The target was large ribosomal subunit protein eL27.

Target sequence: MGKFMKPGKVVLVLAGRYSGRKAVIVKNIDDGTSDRPYSHALVAGIDRYPRKVTAAMGKKKIAKRSKIKSFVKVYNYNHLMPTRYSVDIPLDKTVVNKDVFRDPALKRKARREAKVKFEERYKTGKNKWFFQKLRF

Starting nanobody, numbered sequentially along the chain: EVQLVESGGGLVQAGGSLRLFCAASGFTSGGSTEAWLRQAPGKRREWVALIDDDGNPKYAKSVKDRFTISRDNAKNTVSLQMNSLKPEDTAIYFCAKLEIVNGFMFLSWGQGTQVTVSS

Computed backbone of the complex, before any changes:
Amino acid sequence: MGKFMKPGKVVLVLAGRYSGRKAVIVKNIDDGTSDRPYSHALVAGIDRYPRKVTAAMGKKKIAKRSKIKSFVKVYNYNHLMPTRYSVDIPLDKTVVNKDVFRDPALKRKARREAKVKFEERYKTGKNKWFFQKLRF
Amino acid sequence: EVQLVESGGGLVQAGGSLRLFCAASGFTSGGSTEAWLRQAPGKRREWVALIDDDGNPKYAKSVKDRFTISRDNAKNTVSLQMNSLKPEDTAIYFCAKLEIVNGFMFLSWGQGTQVTVSS
């Protein structure tokens, strides 16, 4: 169970506001904590995916469509479906951690860190499947 | 596009067993993960068991050692053997299939089958 919830693993959110979104494990807590005595994980994910772009589009339109809205949240493992896929997106752990939920300003900084790093990776063309909406 | 149909649900007494089946139709490609999820009344949907494309199963802690996921590739079916059932296992059970096709990740869900465990 715990080995497939390692940092960098891609998961699907199954419940709550972000149901259907892809996220990456930032920190896994396989044995729980005293205040959360169940397996849980901090994830960073994509709330609003970038829109499709073509070579015919101008630079301004491409930039607008390439913006990402991110989220950070703690989930019970039961609400995360693990996948076999991983991404190596380097999130600054001093910014994106569980302590940010004590303070709205820290939470906003954590979301921004994730947004910046996701947008940087998206622009490289790597991990394209991560940056596309889940198809049904 | 994949369509999934669950069957095998029903009413069973605590301590009993049921076997759920999930039949898939439509075209699929390699690299898929099949899973069972459940949703109890008033609760959020949660994953129960999964089996990756190499056939390796994984289980939620609450069902480990009681439930067994199996796949029959020849029949394109996935099953969930549920033993030692408890009232808290009462839920609608869904099968799901996650696959990548041409660089796109697809998730398919069935309509679900009700499992009710009486005390």

All structures and binding effects were computed rather than measured.

Re: K58Y and F106T on this binder, the mutant was predicted to bind more tightly than the starting design. In CDR2, Y58 lay against target F4 as the lysine had, and in CDR3, T106 kept the contact with target R135. An aromatic ring may suit F4, but neither mutation was tested alone. Both were carried forward into the parent sequence, meaning the best design so far.

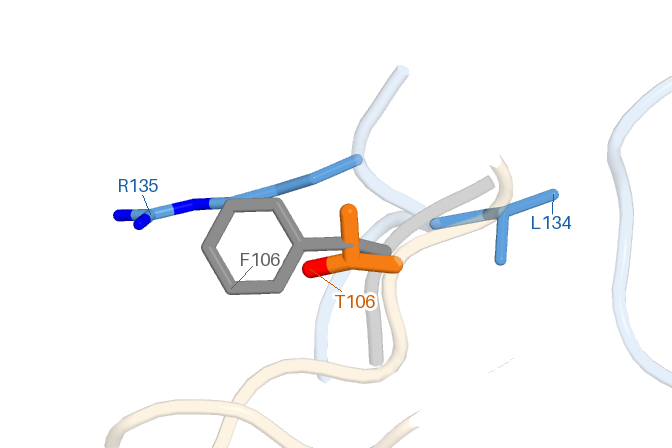
F106T beside target L134 and R135, with the old side chain gray, the new one orange and target residues blue. Each close-up shows one of several predicted models, with close polar atoms joined by dashes; the description keeps to bonds found in a majority of the models.

In silico, the affinity of the L50F/I100L/L107T mutant declined sharply relative to the parent sequence, and no reliable complex emerged. In the parent, L50 had touched target F4 and P82, I100 had met target Y85 and W129, and L107 had rested on target M81 and L134. A small polar threonine may have served that last, greasy patch poorly, though the blame could not be assigned.

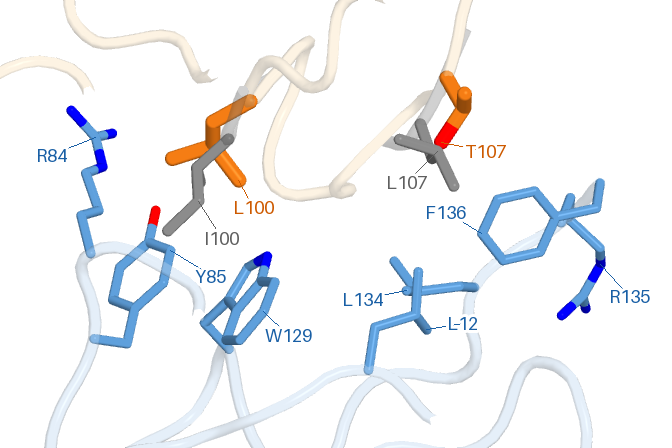
L107T and I100L with target L12, R84, Y85, W129 and L134 to F136.

When the binder took on Y58W, I100Y and T106D, its predicted engagement was severely impaired. The old residues had contacted target F4, the Y85/W129 pair and R135, respectively. Aspartate near an arginine looked attractive on paper, while the larger rings risked crowding, but the mutant's placement was too uncertain to check either idea.

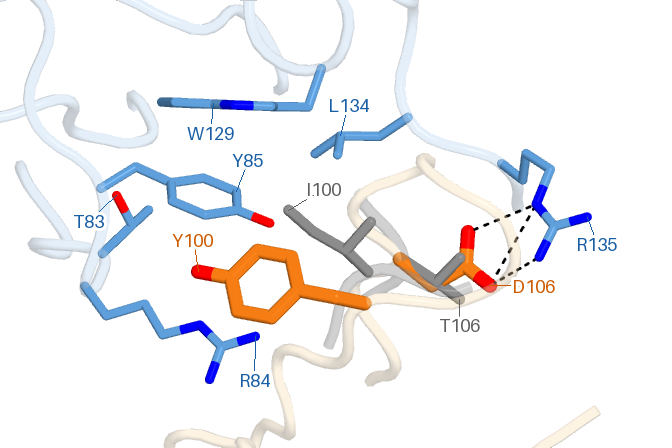
I100Y and T106D with target T83 to Y85, W129, L134 and R135.

Adding T33V, L50W and F104M made modelled binding much weaker. V33 in CDR1 traded a glancing contact with target R84 for packing against T83, W50 stayed on target F4 and P82, and M104 kept target R135 but lost Q132. Despite some gains elsewhere, framework R44 and E46 let go of target H79 and N78. Perhaps the bulky tryptophan shifted the binder, although its effect was not isolated.

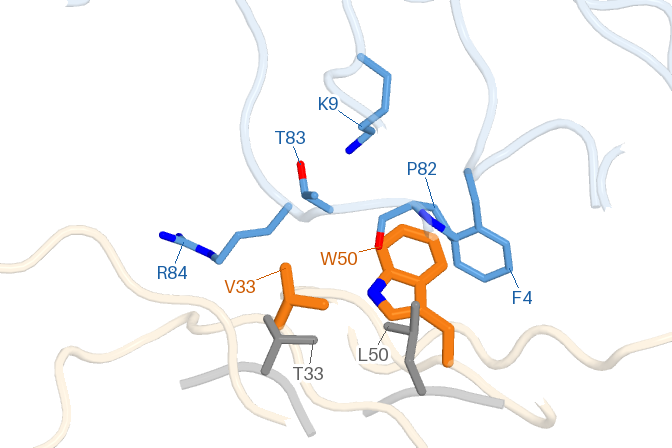
L50W and T33V with target F4, K9 and P82 to R84.

Against the target, the F104Y form was predicted to perform about on a par with the parent sequence. Either ring at this CDR3 position lay against target Q132 and R135, so the added hydroxyl apparently found nothing useful to do. The parent kept F104.

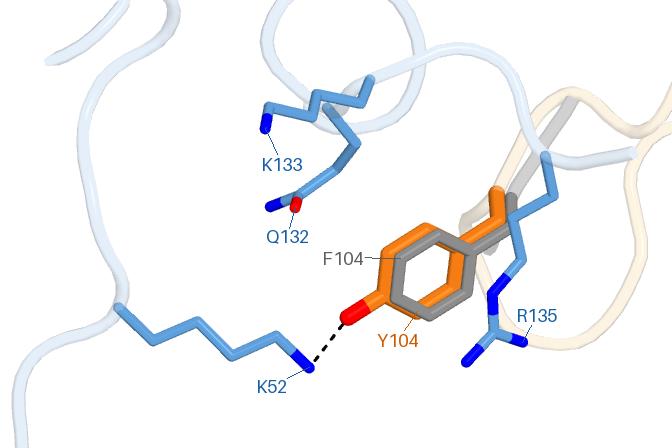
F104Y near target K52, Q132, K133 and R135.

For the A35W/L98H/I100G mutant, the computed interface bound far worse, with no dependable bound arrangement. A35 in CDR1 had only grazed target M81, L98 had sat against target L12 and T83, and I100 against target Y85 and W129. Forcing in a tryptophan, burying a histidine or stripping the side chain from position 100 could each have hurt.

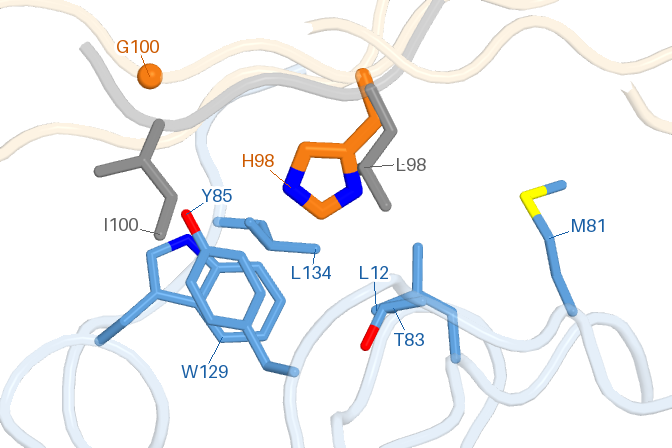
L98H and I100G with target L12, M81, T83, Y85, W129 and L134.

As for G103I, the mutant was expected to bind much like the parent sequence. The CDR3 glycine had skimmed target W129 and Q132, whereas isoleucine made real contact with target K128 and Q132. A hydrophobic group probably gained little from these flexible, polar neighbours, and the mutation was not kept.

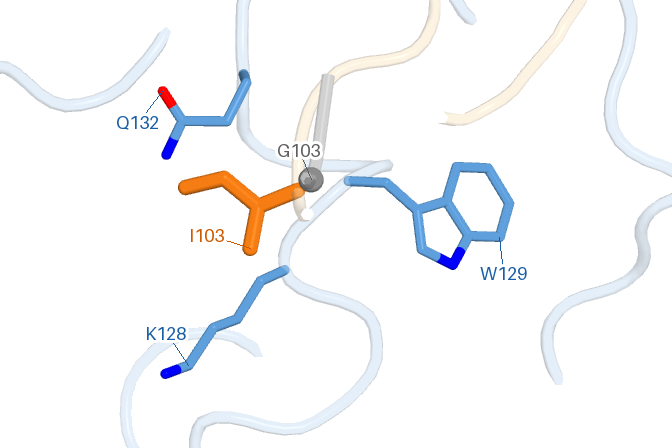
G103I beside target K128, W129 and Q132.

In silico, the D53Y mutant's affinity declined relative to the parent sequence. Tyrosine at this CDR2 position still leaned on target R84, but could not form the aspartate's salt bridge. Removing a negative charge beside the arginine was a plausible cause, although contacts also shifted around binder W47 and M105.

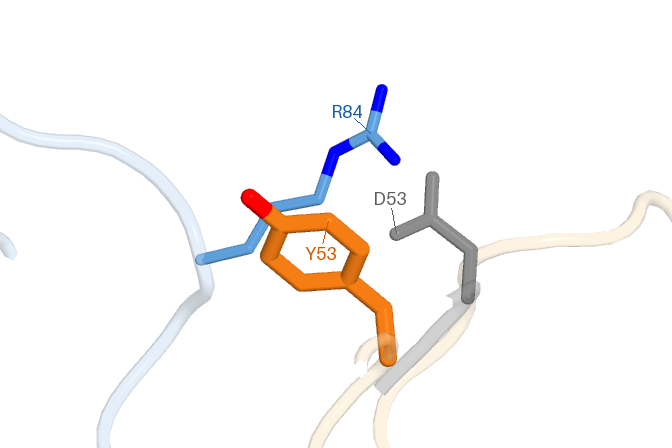
D53Y next to target R84.

Once the binder took on D53E, L98N and N102D, its predicted engagement was enhanced. E53 preserved the salt bridge to target R84, N98 kept target T83 but lost L12, and position 102 had no lasting contact before or after. The backbones of binder G31 and I100 gained hydrogen bonds to target R84 and Y85, respectively, which suggested that the loops had settled more favorably. No single mutation could be credited, and all three entered the parent sequence.

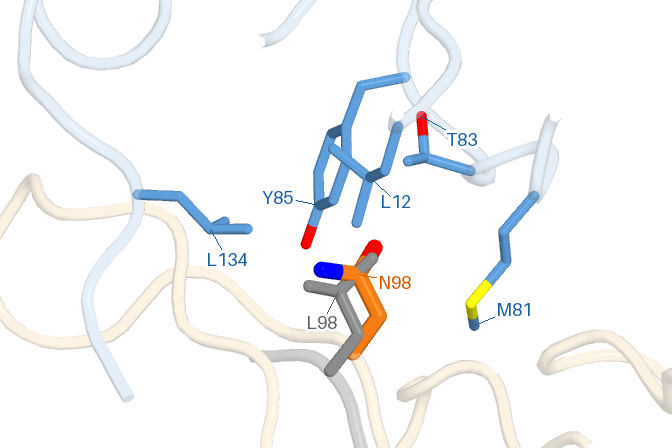
L98N among target L12, M81, T83, Y85 and L134.

Adding E53Y, G103H and L107Y made computed binding far weaker and left no trustworthy complex to inspect. E53Y removed the charge facing target R84, while G103H enlarged a residue at the rim. L107 had nestled among target L12, M81 and L134 while pairing its backbone with that of target R135, so a tyrosine there may have been too large.

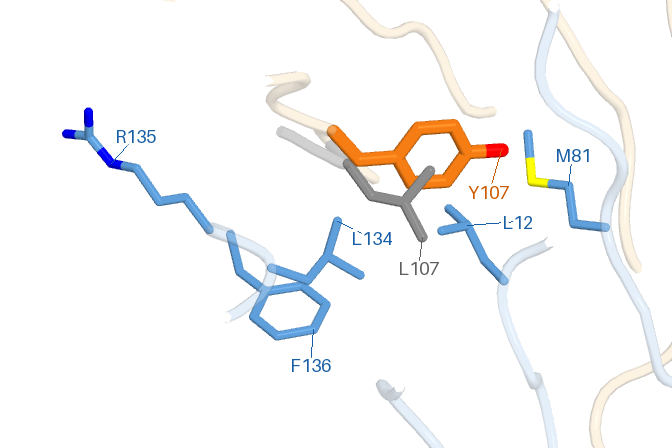
L107Y, overlaid on the parent's pose, with target L12, M81 and L134 to F136.

The I100M form was predicted to perform far better against the target than the parent sequence. Methionine covered the same target residues, Y85 and W129, and binder N98 picked up target L12. A flexible, unbranched side chain with a polarizable sulfur may have fitted the aromatic pair better. The contacts alone did not explain so large a gain, since the backbone hydrogen bond to Y85, binder E53's salt bridge and binder L50's contact with target F4 all disappeared. M100 was carried forward.

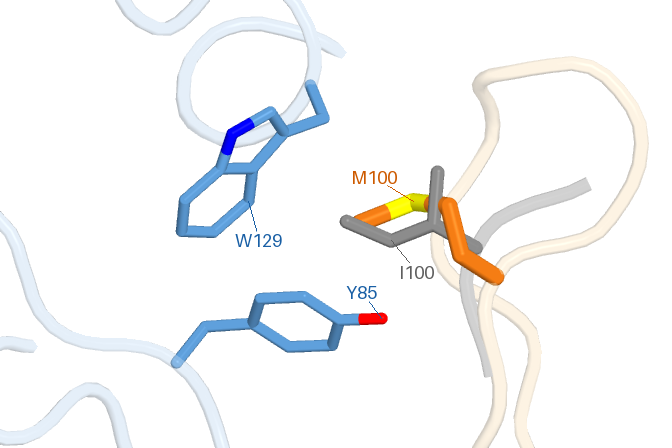
I100M against target Y85 and W129.

For the M105L mutant, the modelled interface bound better. Like methionine, this CDR3 leucine touched target K22, T83, Y85, W129 and L134 and paired its backbone with target R135. Its less flexible side chain may have filled the largely hydrophobic pocket at a lower cost in lost motion. New hydrogen bonds also linked binder N98 to the backbone of target P82, and the backbone of binder W47 to target N78. L105 joined the parent sequence.

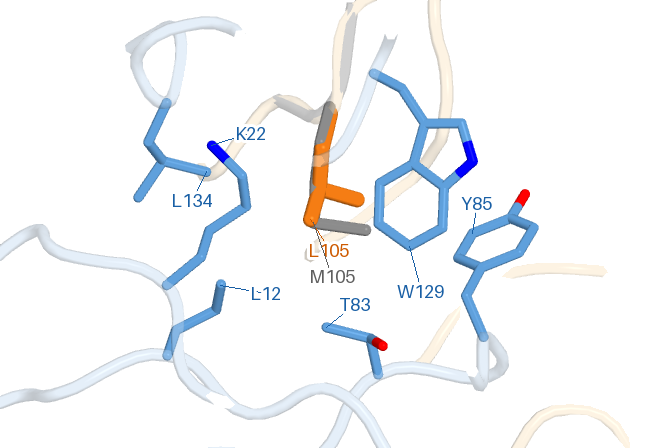
M105L among target L12, K22, T83, Y85, W129 and L134.

Re: L50F by itself, the mutant was predicted to bind more loosely than the parent sequence. Phenylalanine touched target P82 just as leucine had, but binder W47 lost its recently gained hydrogen bond to target N78. Extra bulk at position 50 may have disturbed the neighbouring framework, which would also fit the earlier mutants carrying a ring there.

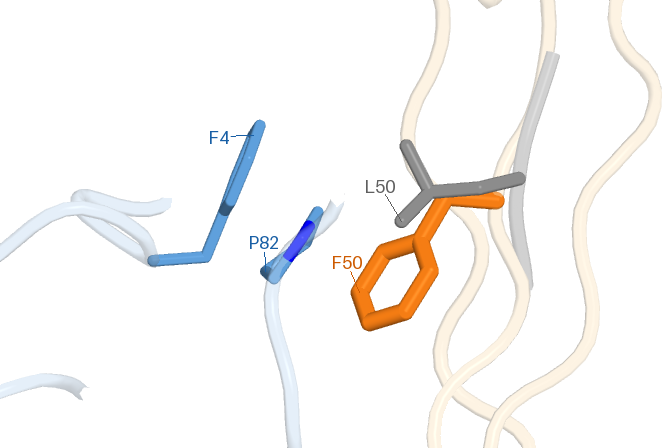
L50F beside target F4 and P82.

In silico, affinity fell below that of the parent sequence with N98I. Isoleucine kept target L12 and T83 and added M81, but could not hydrogen-bond to the backbone of target P82. Binder L105 also lost target T83, and the return of binder E53's salt bridge did not rescue the mutant. The amide's hydrogen bond seemed to be worth more here than extra hydrophobic contact.

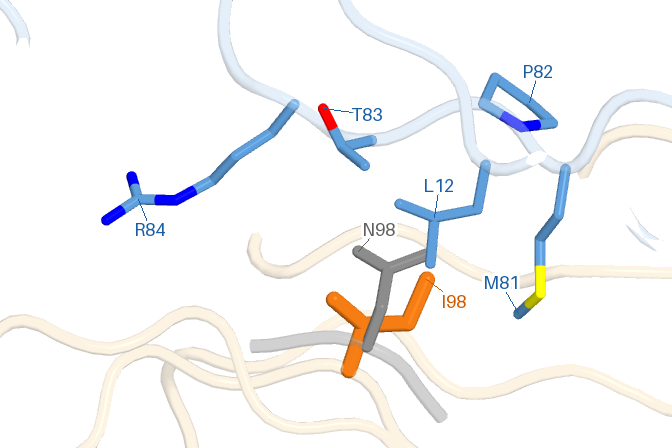
N98I with target L12 and M81 to R84.

When the binder took on Y58Q and M100L, its predicted engagement was roughly preserved. Q58 held on to target F4 but lost M1, while L100 covered target Y85 and W129 and restored the backbone hydrogen bond to Y85. Both mutations may have been neutral, or their effects may have cancelled. The parent sequence stayed as it was.

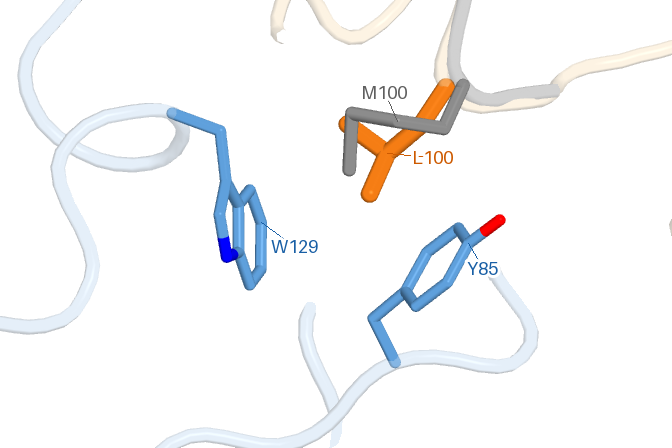
M100L beside target Y85 and W129.

Adding Y58K and L105R was predicted to make binding much weaker, and the binder could not be placed with any certainty. Y58 had touched target M1 and F4, and L105 had occupied the pocket lined by target Y85, W129 and L134. Since the starting design had accommodated K58, the likelier culprit was arginine, which would bring a positive charge into that pocket beside target K22. Neither mutation was kept.

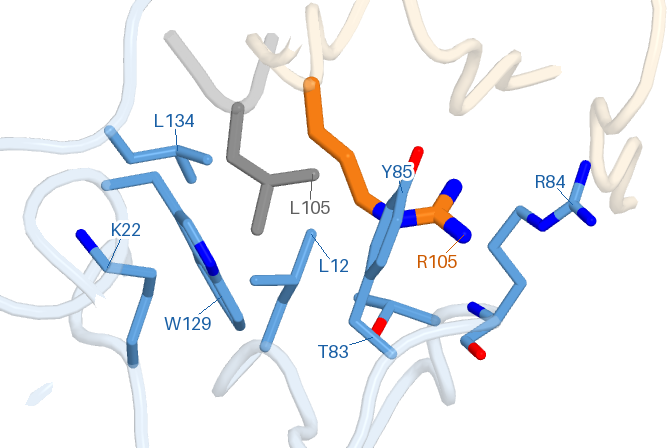
L105R, overlaid on the parent's pose, with target L12, K22, T83 to Y85, W129 and L134.

The best design overall carried D53E, K58Y, L98N, I100M, N102D, M105L and F106T. It had a confidently modelled interface and was predicted to bind far better than the starting nanobody.

Final sequence: EVQLVESGGGLVQAGGSLRLFCAASGFTSGGSTEAWLRQAPGKRREWVALIDEDGNPYYAKSVKDRFTISRDNAKNTVSLQMNSLKPEDTAIYFCAKNEMVDGFLTLSWGQGTQVTVSS

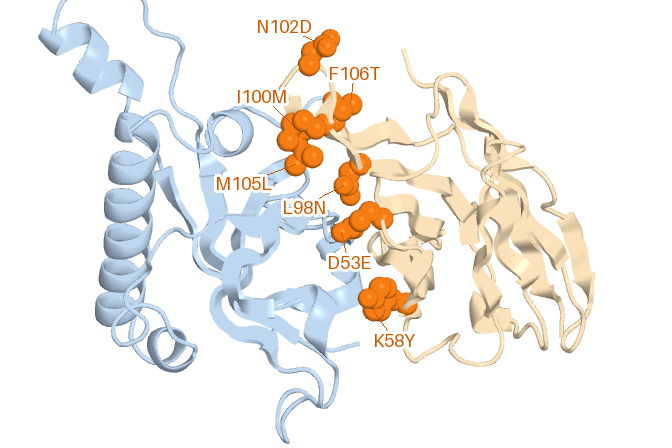
The final complex, with the target pale blue, the binder pale orange and side chains that differ from the start as orange spheres.

For this target, the predictions favored a CDR3 that paired its backbone with target R135 through positions 105 and 107 and presented medium-sized hydrophobic side chains. That meant leucine at 105, leucine at 107 against target L12, M81, L134 and F136, and methionine, or possibly leucine, at 100 against target Y85 and W129. They also favored asparagine at 98 for the backbone of target P82, leucine at 50 against that proline, and an acidic residue at 53 near target R84, even without a persistent salt bridge. Framework R44, E46 and W47, never mutated, held the target's Y77 to L80 stretch, while binder positions 103 and 104 tolerated isoleucine and tyrosine, respectively.

The predictions disfavored aromatic rings at binder positions 50 and 53 and isoleucine at 98. On the less certain evidence of combined mutations, they also argued against a charge at 105, glycine or tyrosine at 100, and threonine or tyrosine at 107.